Scientist: The target is 5-hydroxyisourate hydrolase from Pseudomonadota.

Target sequence: MAGLTVHVLDIMNGIPGGGMRIDFLRLDGTDKFHLKTLFTNAEGRTDEPVLTSSDMMSGTFELMFHVKDYFRRGGTDATFFELVPVRFKIVSTHVHHHVPLVVAPWGYQSYMGT

Starting minibinder: MSLKERVERFKKLVQYYIDKGYKLNVISLEELDEIYEKMEELAEKGKEEEFRAYMLEKAKKVFKNV

Here is the predicted structure of the unmutated complex.
Amino acid sequence: MAGLTVHVLDIMNGIPGGGMRIDFLRLDGTDKFHLKTLFTNAEGRTDEPVLTSSDMMSGTFELMFHVKDYFRRGGTDATFFELVPVRFKIVSTHVHHHVPLVVAPWGYQSYMGT
Amino acid sequence: MSLKERVERFKKLVQYYIDKGYKLNVISLEELDEIYEKMEELAEKGKEEEFRAYMLEKAKKVFKNV
């Protein structure tokens, strides 16, 4: 089913990244419009897709992952990153879009997932 | 947390997703064993910077479809 989903893996602690705040924004030129805030569940996913198939729209978007707060709650103060933005385009609204975040205090990777 | 503990947690994360029914992005269990052996080598030698880079790279590969 088409939609926008995320998945956070905490590779420092070897667990899904549960309880992480994610802000979802739409970009229009230099303007950013906040659409929603979500928190990852115990599996490192959101209970509902970021966008359902019916809510899919084309455009430029940003997922803002609150990585420092996440690691701080887990007892890690030495997190290099404050926030991790992942900016991407949705062109085809009938295609599923998955945005994983593999993250540690010292590095992260995001990519077009499956 | 020690580098050796991080290796053990990585192995547990792999097993967590296997137990959930996910298919890991590895050619074989031998490839996974080679990844673990390399992580253990870097941990034993105290090569923290190389360990961090290797773990991040391999996590992306192994969990590509999770």
């Amino acid at each position: 089913m088409a939609g926008l989903t995320v998945h956070v893996l905490d590779i420092m602690n070897g667990i899904p990244g549960g309880g992480m705040r994610i802000d979802f924004l739409r970009l229009d030129g230099t303007d950013k419009f906040h659409l929603k805030t979500l928190f990852t569940n115990a599996e490192g996913r959101t209970d509902e897709p970021v966008l359902t198939s019916s809510d899919m729209m084309s455009g430029t978007f940003e997922l803002m992952f609150h990585v420092k707060d996440y690691f701080r709650r887990g007892g890690t103060d030495a997190t290099f990153f404050e926030l991790v933005p992942v900016r991407f385009k949705i062109v085809s609204t009938h295609v599923h879009h998955h945005v994983p975040l593999v993250v540690a205090p010292w590095g992260y990777q995001s990519y077009m997932g499956t | 947390m020690s580098l050796k503990e991080r290796v053990e947690r990585f192995k547990k994360l792999v097993q967590y997703y296997i137990d959930k029914g996910y298919k890991l992005n590895v050619i074989s269990l031998e490839e996974l064993d080679e990844i673990y052996e390399k992580m253990e080598e870097l941990a034993e030698k105290g090569k923290e910077e190389e360990f961090r880079a290797y773990m991040l790279e391999k996590a992306k590969k192994v969990f590509k479809n999770v």

Colleague: All the structures and binding outcomes here are computed predictions, and none comes from an assay.

Scientist: With the starting binder as the reference, does predicted binding go down after the changes L13D and R52D?

Colleague: Yes, it goes far down. In the reference, Leu13 on the binder's first helix rests against the target's Gly14 and Ile15, while Arg52 on the third helix lies against the target's Trp106. With both aspartates, no reliable complex emerges. Short, charged side chains probably suit these nonpolar surfaces poorly, though either change could be responsible.

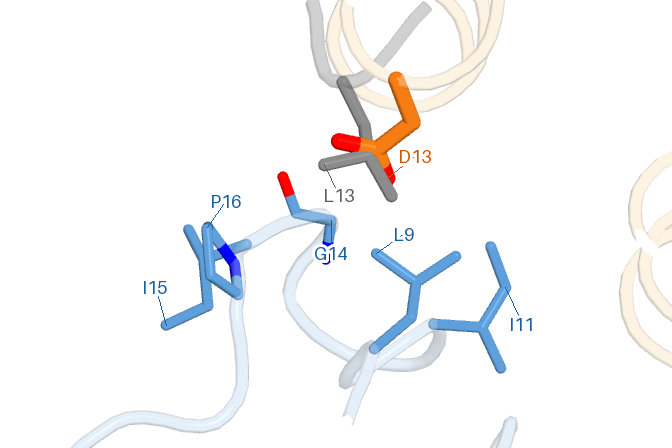
L13D near the target's Leu9, Gly14 and Ile15, with the old side chain gray, the new one orange and target residues blue. In every panel, a dashed line is a polar contact in that particular model; some don't hold up in repeat predictions, and the text doesn't count them.

Scientist: Does Y17K with R52F sacrifice binding strength?

Colleague: Yes, a great deal of predicted strength is sacrificed. The binder's Tyr17, on the first helix, hydrogen-bonds to the target's His7 and packs against both His7 and Leu9. The new design has no dependable placement. Lysine may be unable to replace that polar-tipped ring, but position 52 changes too, so the effects are entangled.

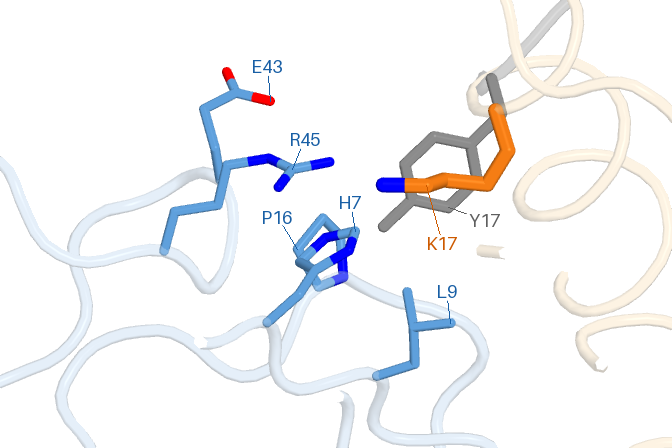
Y17K with the target's His7, Leu9 and Pro16.

Scientist: What is the net effect on binding when the reference takes A59N?

Colleague: A large net loss is predicted. The binder's Ala59, on the third helix, sits against the target's Ile11, and asparagine there leaves the binding pose uncertain. I infer a snug, nonpolar spot where an amide finds neither room nor a hydrogen-bond partner.

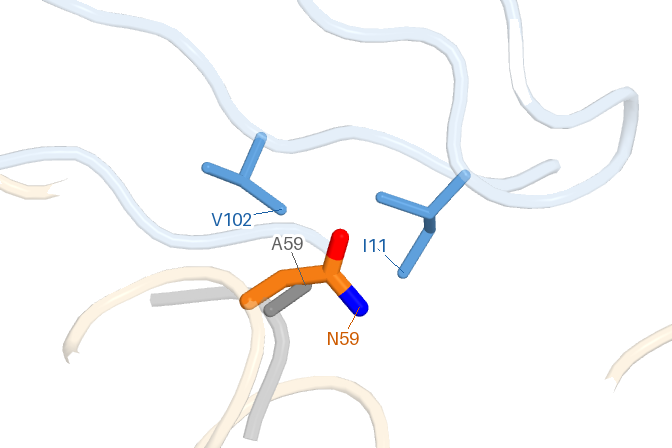
A59N beside the target's Ile11 and Val102.

Scientist: Does L56K weaken the interaction with the target?

Colleague: Yes, the modelled interaction weakens. Leu56, on the binder's third helix, nestles among the target's Ile11, Gly107, Tyr108 and Gln109. Lysine keeps only Gln109, adding a hydrogen bond through the backbone. Elsewhere, the binder gains contact with the target's Met12 but loses its Lys20 salt bridge to Glu43 and its Arg52 packing on Trp106. A charge seems ill suited to this greasy patch.

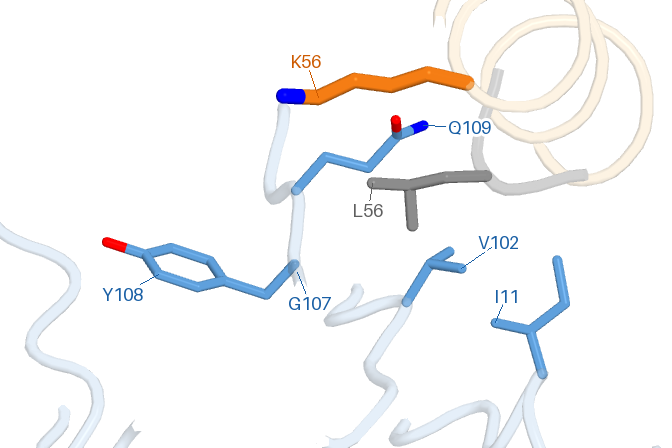
L56K among the target's Ile11, Gly107, Tyr108 and Gln109.

Scientist: If the reference acquires L56M instead, which way would binding move?

Colleague: Probably nowhere; the prediction stays about flat, and we keep leucine. Methionine retains all of leucine's partners, reaches the target's Val102 and also makes the backbone hydrogen bond to Gln109. Those additions bring no clear benefit. Set beside lysine, this suggests that nonpolar filling is what counts here.

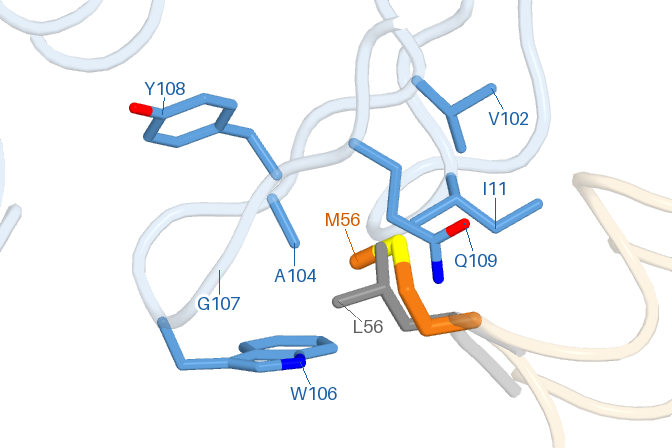
L56M with the target's Ile11, Val102, Tyr108 and Gln109.

Scientist: How does the L13V design fare against the reference?

Colleague: It fares far worse in the prediction. Leucine's packing on the target's Gly14 and Ile15 gives way to a complex with no trustworthy arrangement. Valine is also hydrophobic, so that property alone is not enough. It may be too short to reach the target strand, and its branching near the backbone is less comfortable in a helix.

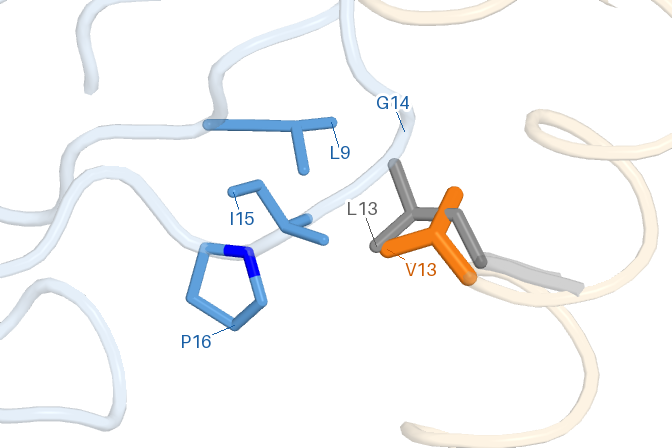
L13V facing the target's Gly14, Ile15 and Pro16.

Scientist: Does binding go down after R52F on its own?

Colleague: Yes, computed binding goes down. Phenylalanine packs against the target's Trp106 just as arginine does, and the binder's Leu13 even picks up the target's Leu9, so the contacts don't explain the drop. Arginine may offer a cation–π attraction to the tryptophan ring, but that is conjecture.

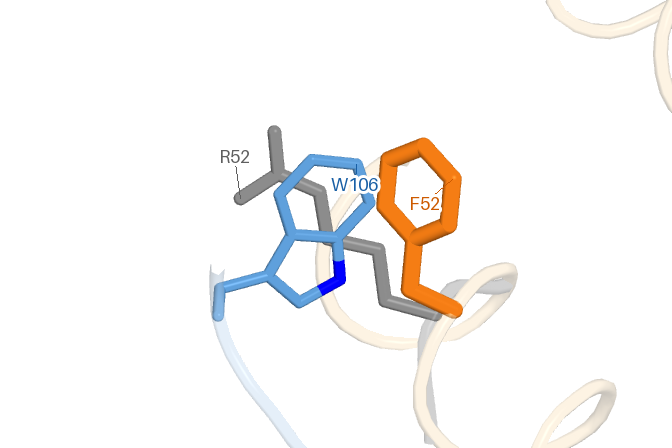
R52F next to the target's Trp106.

Scientist: Do R6K and F63Y together cost binding strength?

Colleague: Yes, the predicted cost is large. The binder's Arg6, on the first helix, leans on the target's Trp106, and Phe63, on the third, covers the target's Leu9. Both swaps look conservative, yet no convincing pose remains. Lysine lacks arginine's flat head, and tyrosine may push a hydroxyl into nonpolar surroundings. I cannot separate the two.

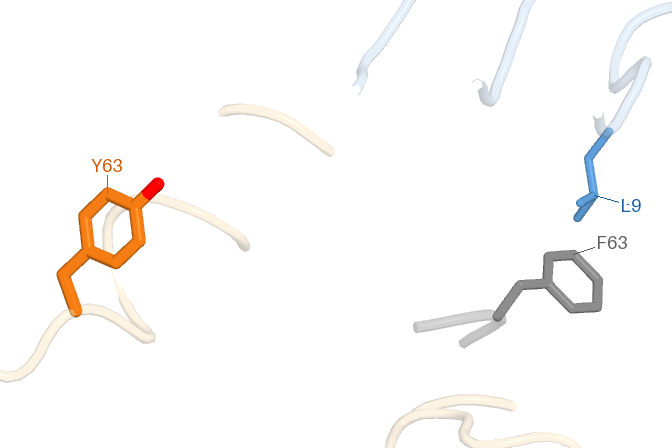
F63Y near the target's Leu9, with the variant laid onto the reference's pose.

Scientist: What is the net effect of L13E with L56G?

Colleague: A heavy net loss in predicted binding. These leucines pack on the target's Gly14 and Ile15 and around its Ile11, respectively, and without them the binder has no well-defined position. Glutamate brings charge to one patch, while glycine empties the other and may loosen the helix. Either could be enough.

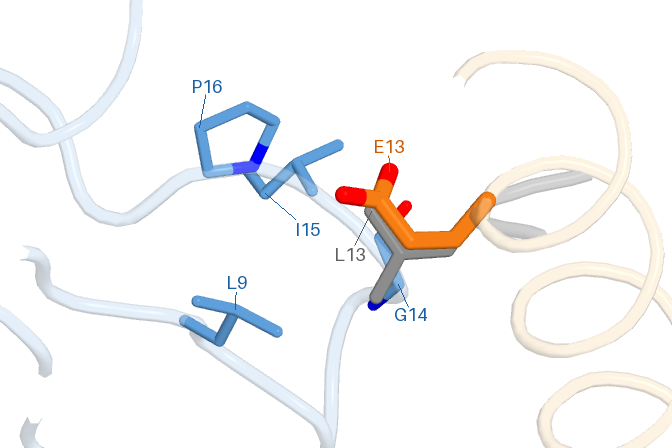
L13E by the target's Gly14 and Ile15, with the variant superimposed on the reference's pose.

Scientist: Does combining L13N and F63E weaken the interaction?

Colleague: Yes, it is predicted to weaken sharply. The reference covers the target's Gly14 and Ile15 with Leu13, and its Leu9 with Phe63. The polar replacements yield no credible docking. Burying an amide or a carboxylate there would likely cost water contacts without compensation, though the pair hides each one's share.

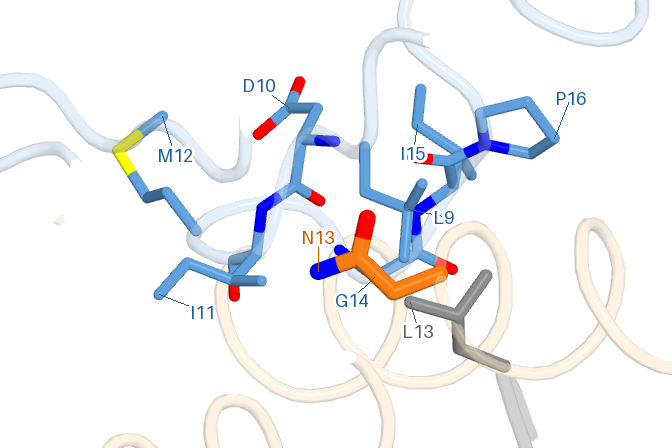
L13N near the target's Leu9, Gly14 and Ile15, with the variant placed on the reference's pose.

Scientist: Suppose the reference acquires Y16Q. Which way does binding move?

Colleague: Downward, according to the prediction. Tyr16, on the binder's first helix, packs against the target's Pro16, whereas glutamine makes no lasting contact. The binder's Lys64 now touches the target's Tyr111, and its Val66 backbone hydrogen-bonds to His98, apparently without making up the loss. Aromatic rings stack well on proline, which is probably what glutamine misses.

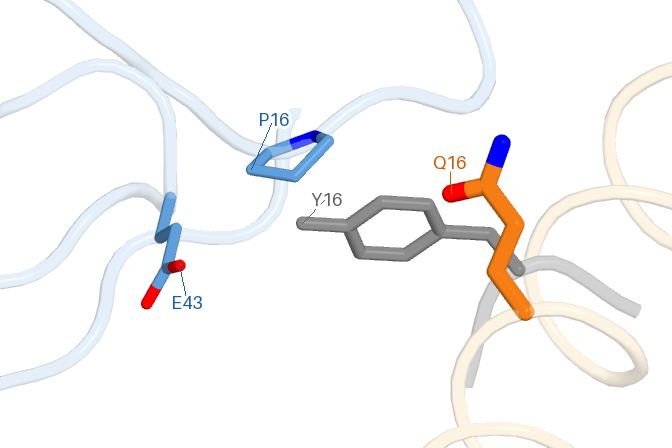
Y16Q with the target's Pro16 and Glu43.

Scientist: How does L13F compare with the reference?

Colleague: It is predicted to fare far better, and becomes the new reference. Phenylalanine keeps leucine's contacts with the target's Gly14 and Ile15 and extends to Leu9 and Pro16. The broad ring seems to fill a nonpolar surface that leucine only partly covers. That also fits the large loss with the smaller valine.

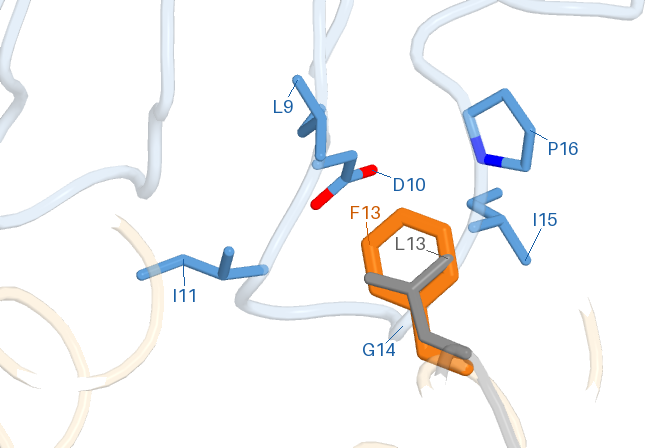
L13F against the target's Leu9, Gly14, Ile15 and Pro16.

Scientist: On that new reference, does binding go down with Y16L and A59I?

Colleague: Yes, predicted binding falls steeply. Tyr16 lies on the target's Pro16 and Ala59 on its Ile11, but the altered binder cannot be placed reliably. Leucine removes the ring, and isoleucine may crowd alanine's small space. Both readings agree with the earlier single changes at these positions, although neither is isolated here.

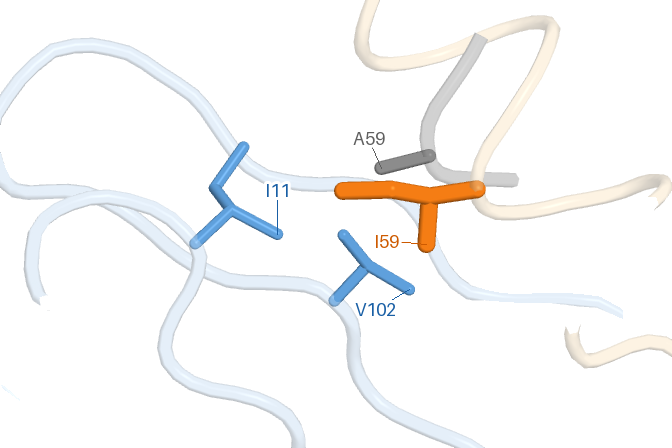
A59I beside the target's Ile11 and Val102.

Scientist: Does R6L sacrifice binding strength?

Colleague: No, computed strength improves, and this design becomes the reference. Arg6 packs on the target's Trp106; leucine keeps that contact and adds the target's Met12. The binder's Met55 also gains packing on Ile11. A compact hydrophobic side chain plausibly fits between these nonpolar loop residues better than a long, charged one.

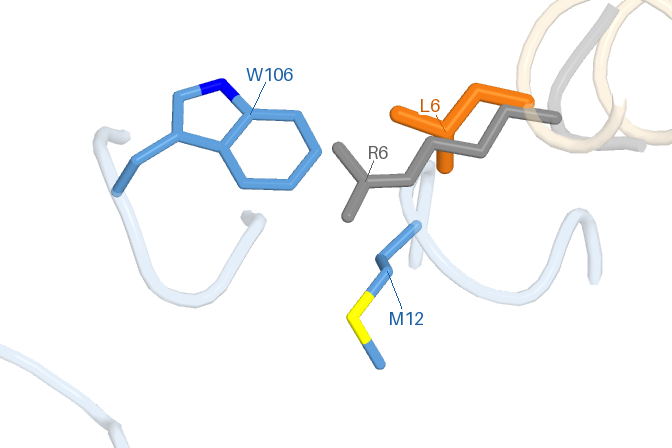
R6L with the target's Met12 and Trp106.

Scientist: What is the net effect of E57M with K60Y?

Colleague: Essentially no net effect is predicted, so neither is kept. Both sit on the binder's third helix. Position 57 only grazes the target's Gln109, whether glutamate or methionine, and Tyr60 packs on the target's Gln109 and Tyr111 as lysine does. With the same partners before and after, there seems little to gain.

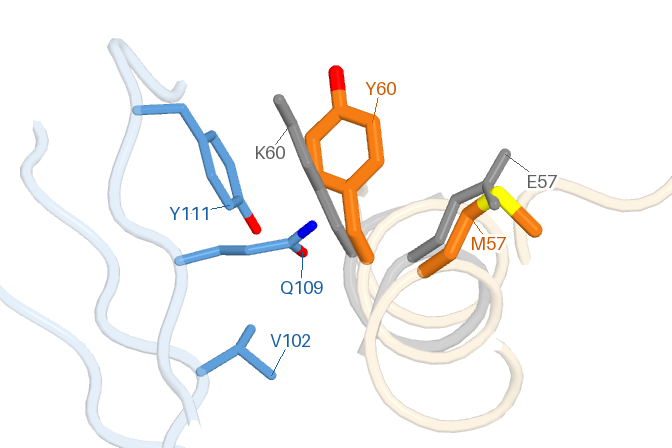
K60Y and E57M near the target's Val102, Gln109 and Tyr111.

Scientist: Does M55H with K60V weaken the interaction?

Colleague: No, the modelled interaction tightens, and both changes enter the reference. On the third helix, His55 keeps methionine's contact with the target's Ile11 but gives up Trp106. Val60 retains the target's Gln109 and Tyr111 and adds Val102. The binder's Leu56 also reaches Val102 while leaving Gly107, and its Val66 backbone loses a hydrogen bond to the target's His7. Closer nonpolar packing around Val102 could explain the gain, but the credit belongs to the pair.

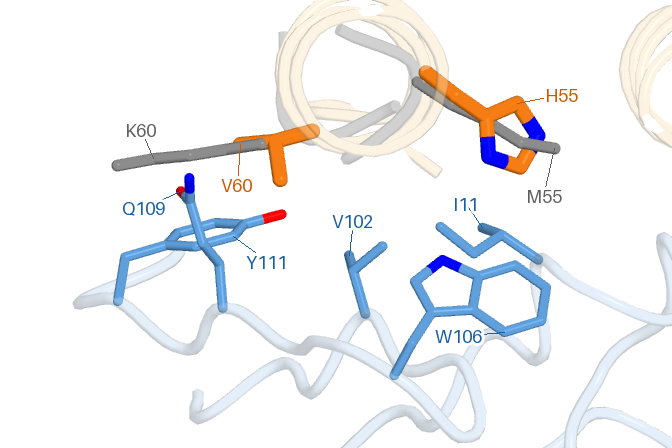
K60V and M55H with the target's Ile11, Val102, Trp106, Gln109 and Tyr111.

Scientist: If the reference acquires M1W, which way would binding move?

Colleague: It is expected to stay about level, so methionine remains. At the binder's N-terminal loop, Met1 touches the target's Met12. Tryptophan keeps that and adds Trp106, while the binder's Arg9 gains a hydrogen bond to the Met12 backbone. The extra contacts don't translate into a gain, perhaps because a chain end is mobile.

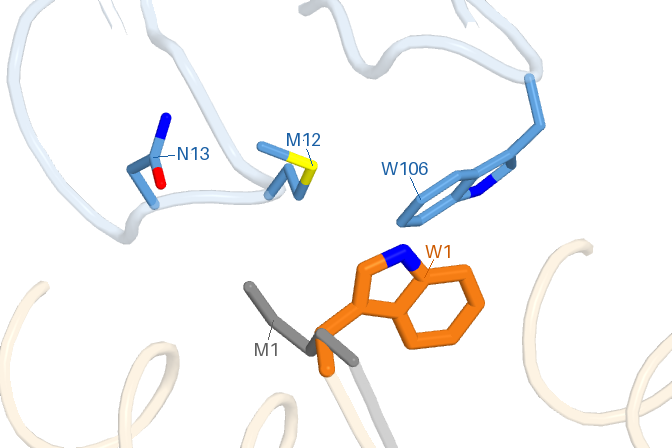
M1W near the target's Met12, Asn13 and Trp106.

Scientist: Which design is best overall?

Colleague: The one carrying L13F, R6L, M55H and K60V. It is predicted to bind far better than the start, with a confidently modelled interface.

Final sequence: MSLKELVERFKKFVQYYIDKGYKLNVISLEELDEIYEKMEELAEKGKEEEFRAYHLEKAVKVFKNV

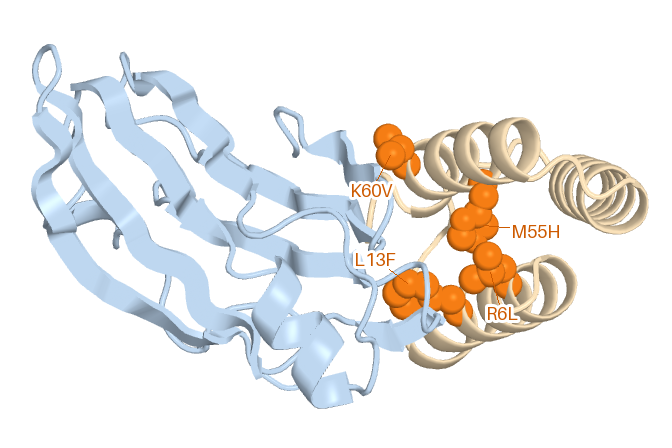
The whole final complex, with the target pale blue, the binder pale orange and the side chains that differ from the start as orange spheres.

Scientist: What does this target want from a binder?

Colleague: The predictions favor well-fitted nonpolar packing from two helices. On the binder's first helix, they favor phenylalanine at 13 across the target's Leu9 and Gly14 to Pro16, tyrosine at 16 on Pro16, and leucine at 6 against Met12 and Trp106. On the third, they favor arginine over phenylalanine at 52, leucine or methionine at 56, little alanine at 59 against the target's Ile11, and His55 together with Val60.

The binder's Phe63 stays on the target's Leu9, and its Tyr17 hydrogen-bonds to His7, though each changes only as part of a pair. Its Arg9, Lys20 and Tyr22 make polar links to the target's Asn13, Glu43 and Arg45, with their importance untested.

The predictions argue against shrinking position 13, removing the ring at 16, enlarging 59, or putting charged or amide side chains into the nonpolar center at 13, 56 and 59. Extra bulk at the binder's N-terminus brings no clear predicted benefit.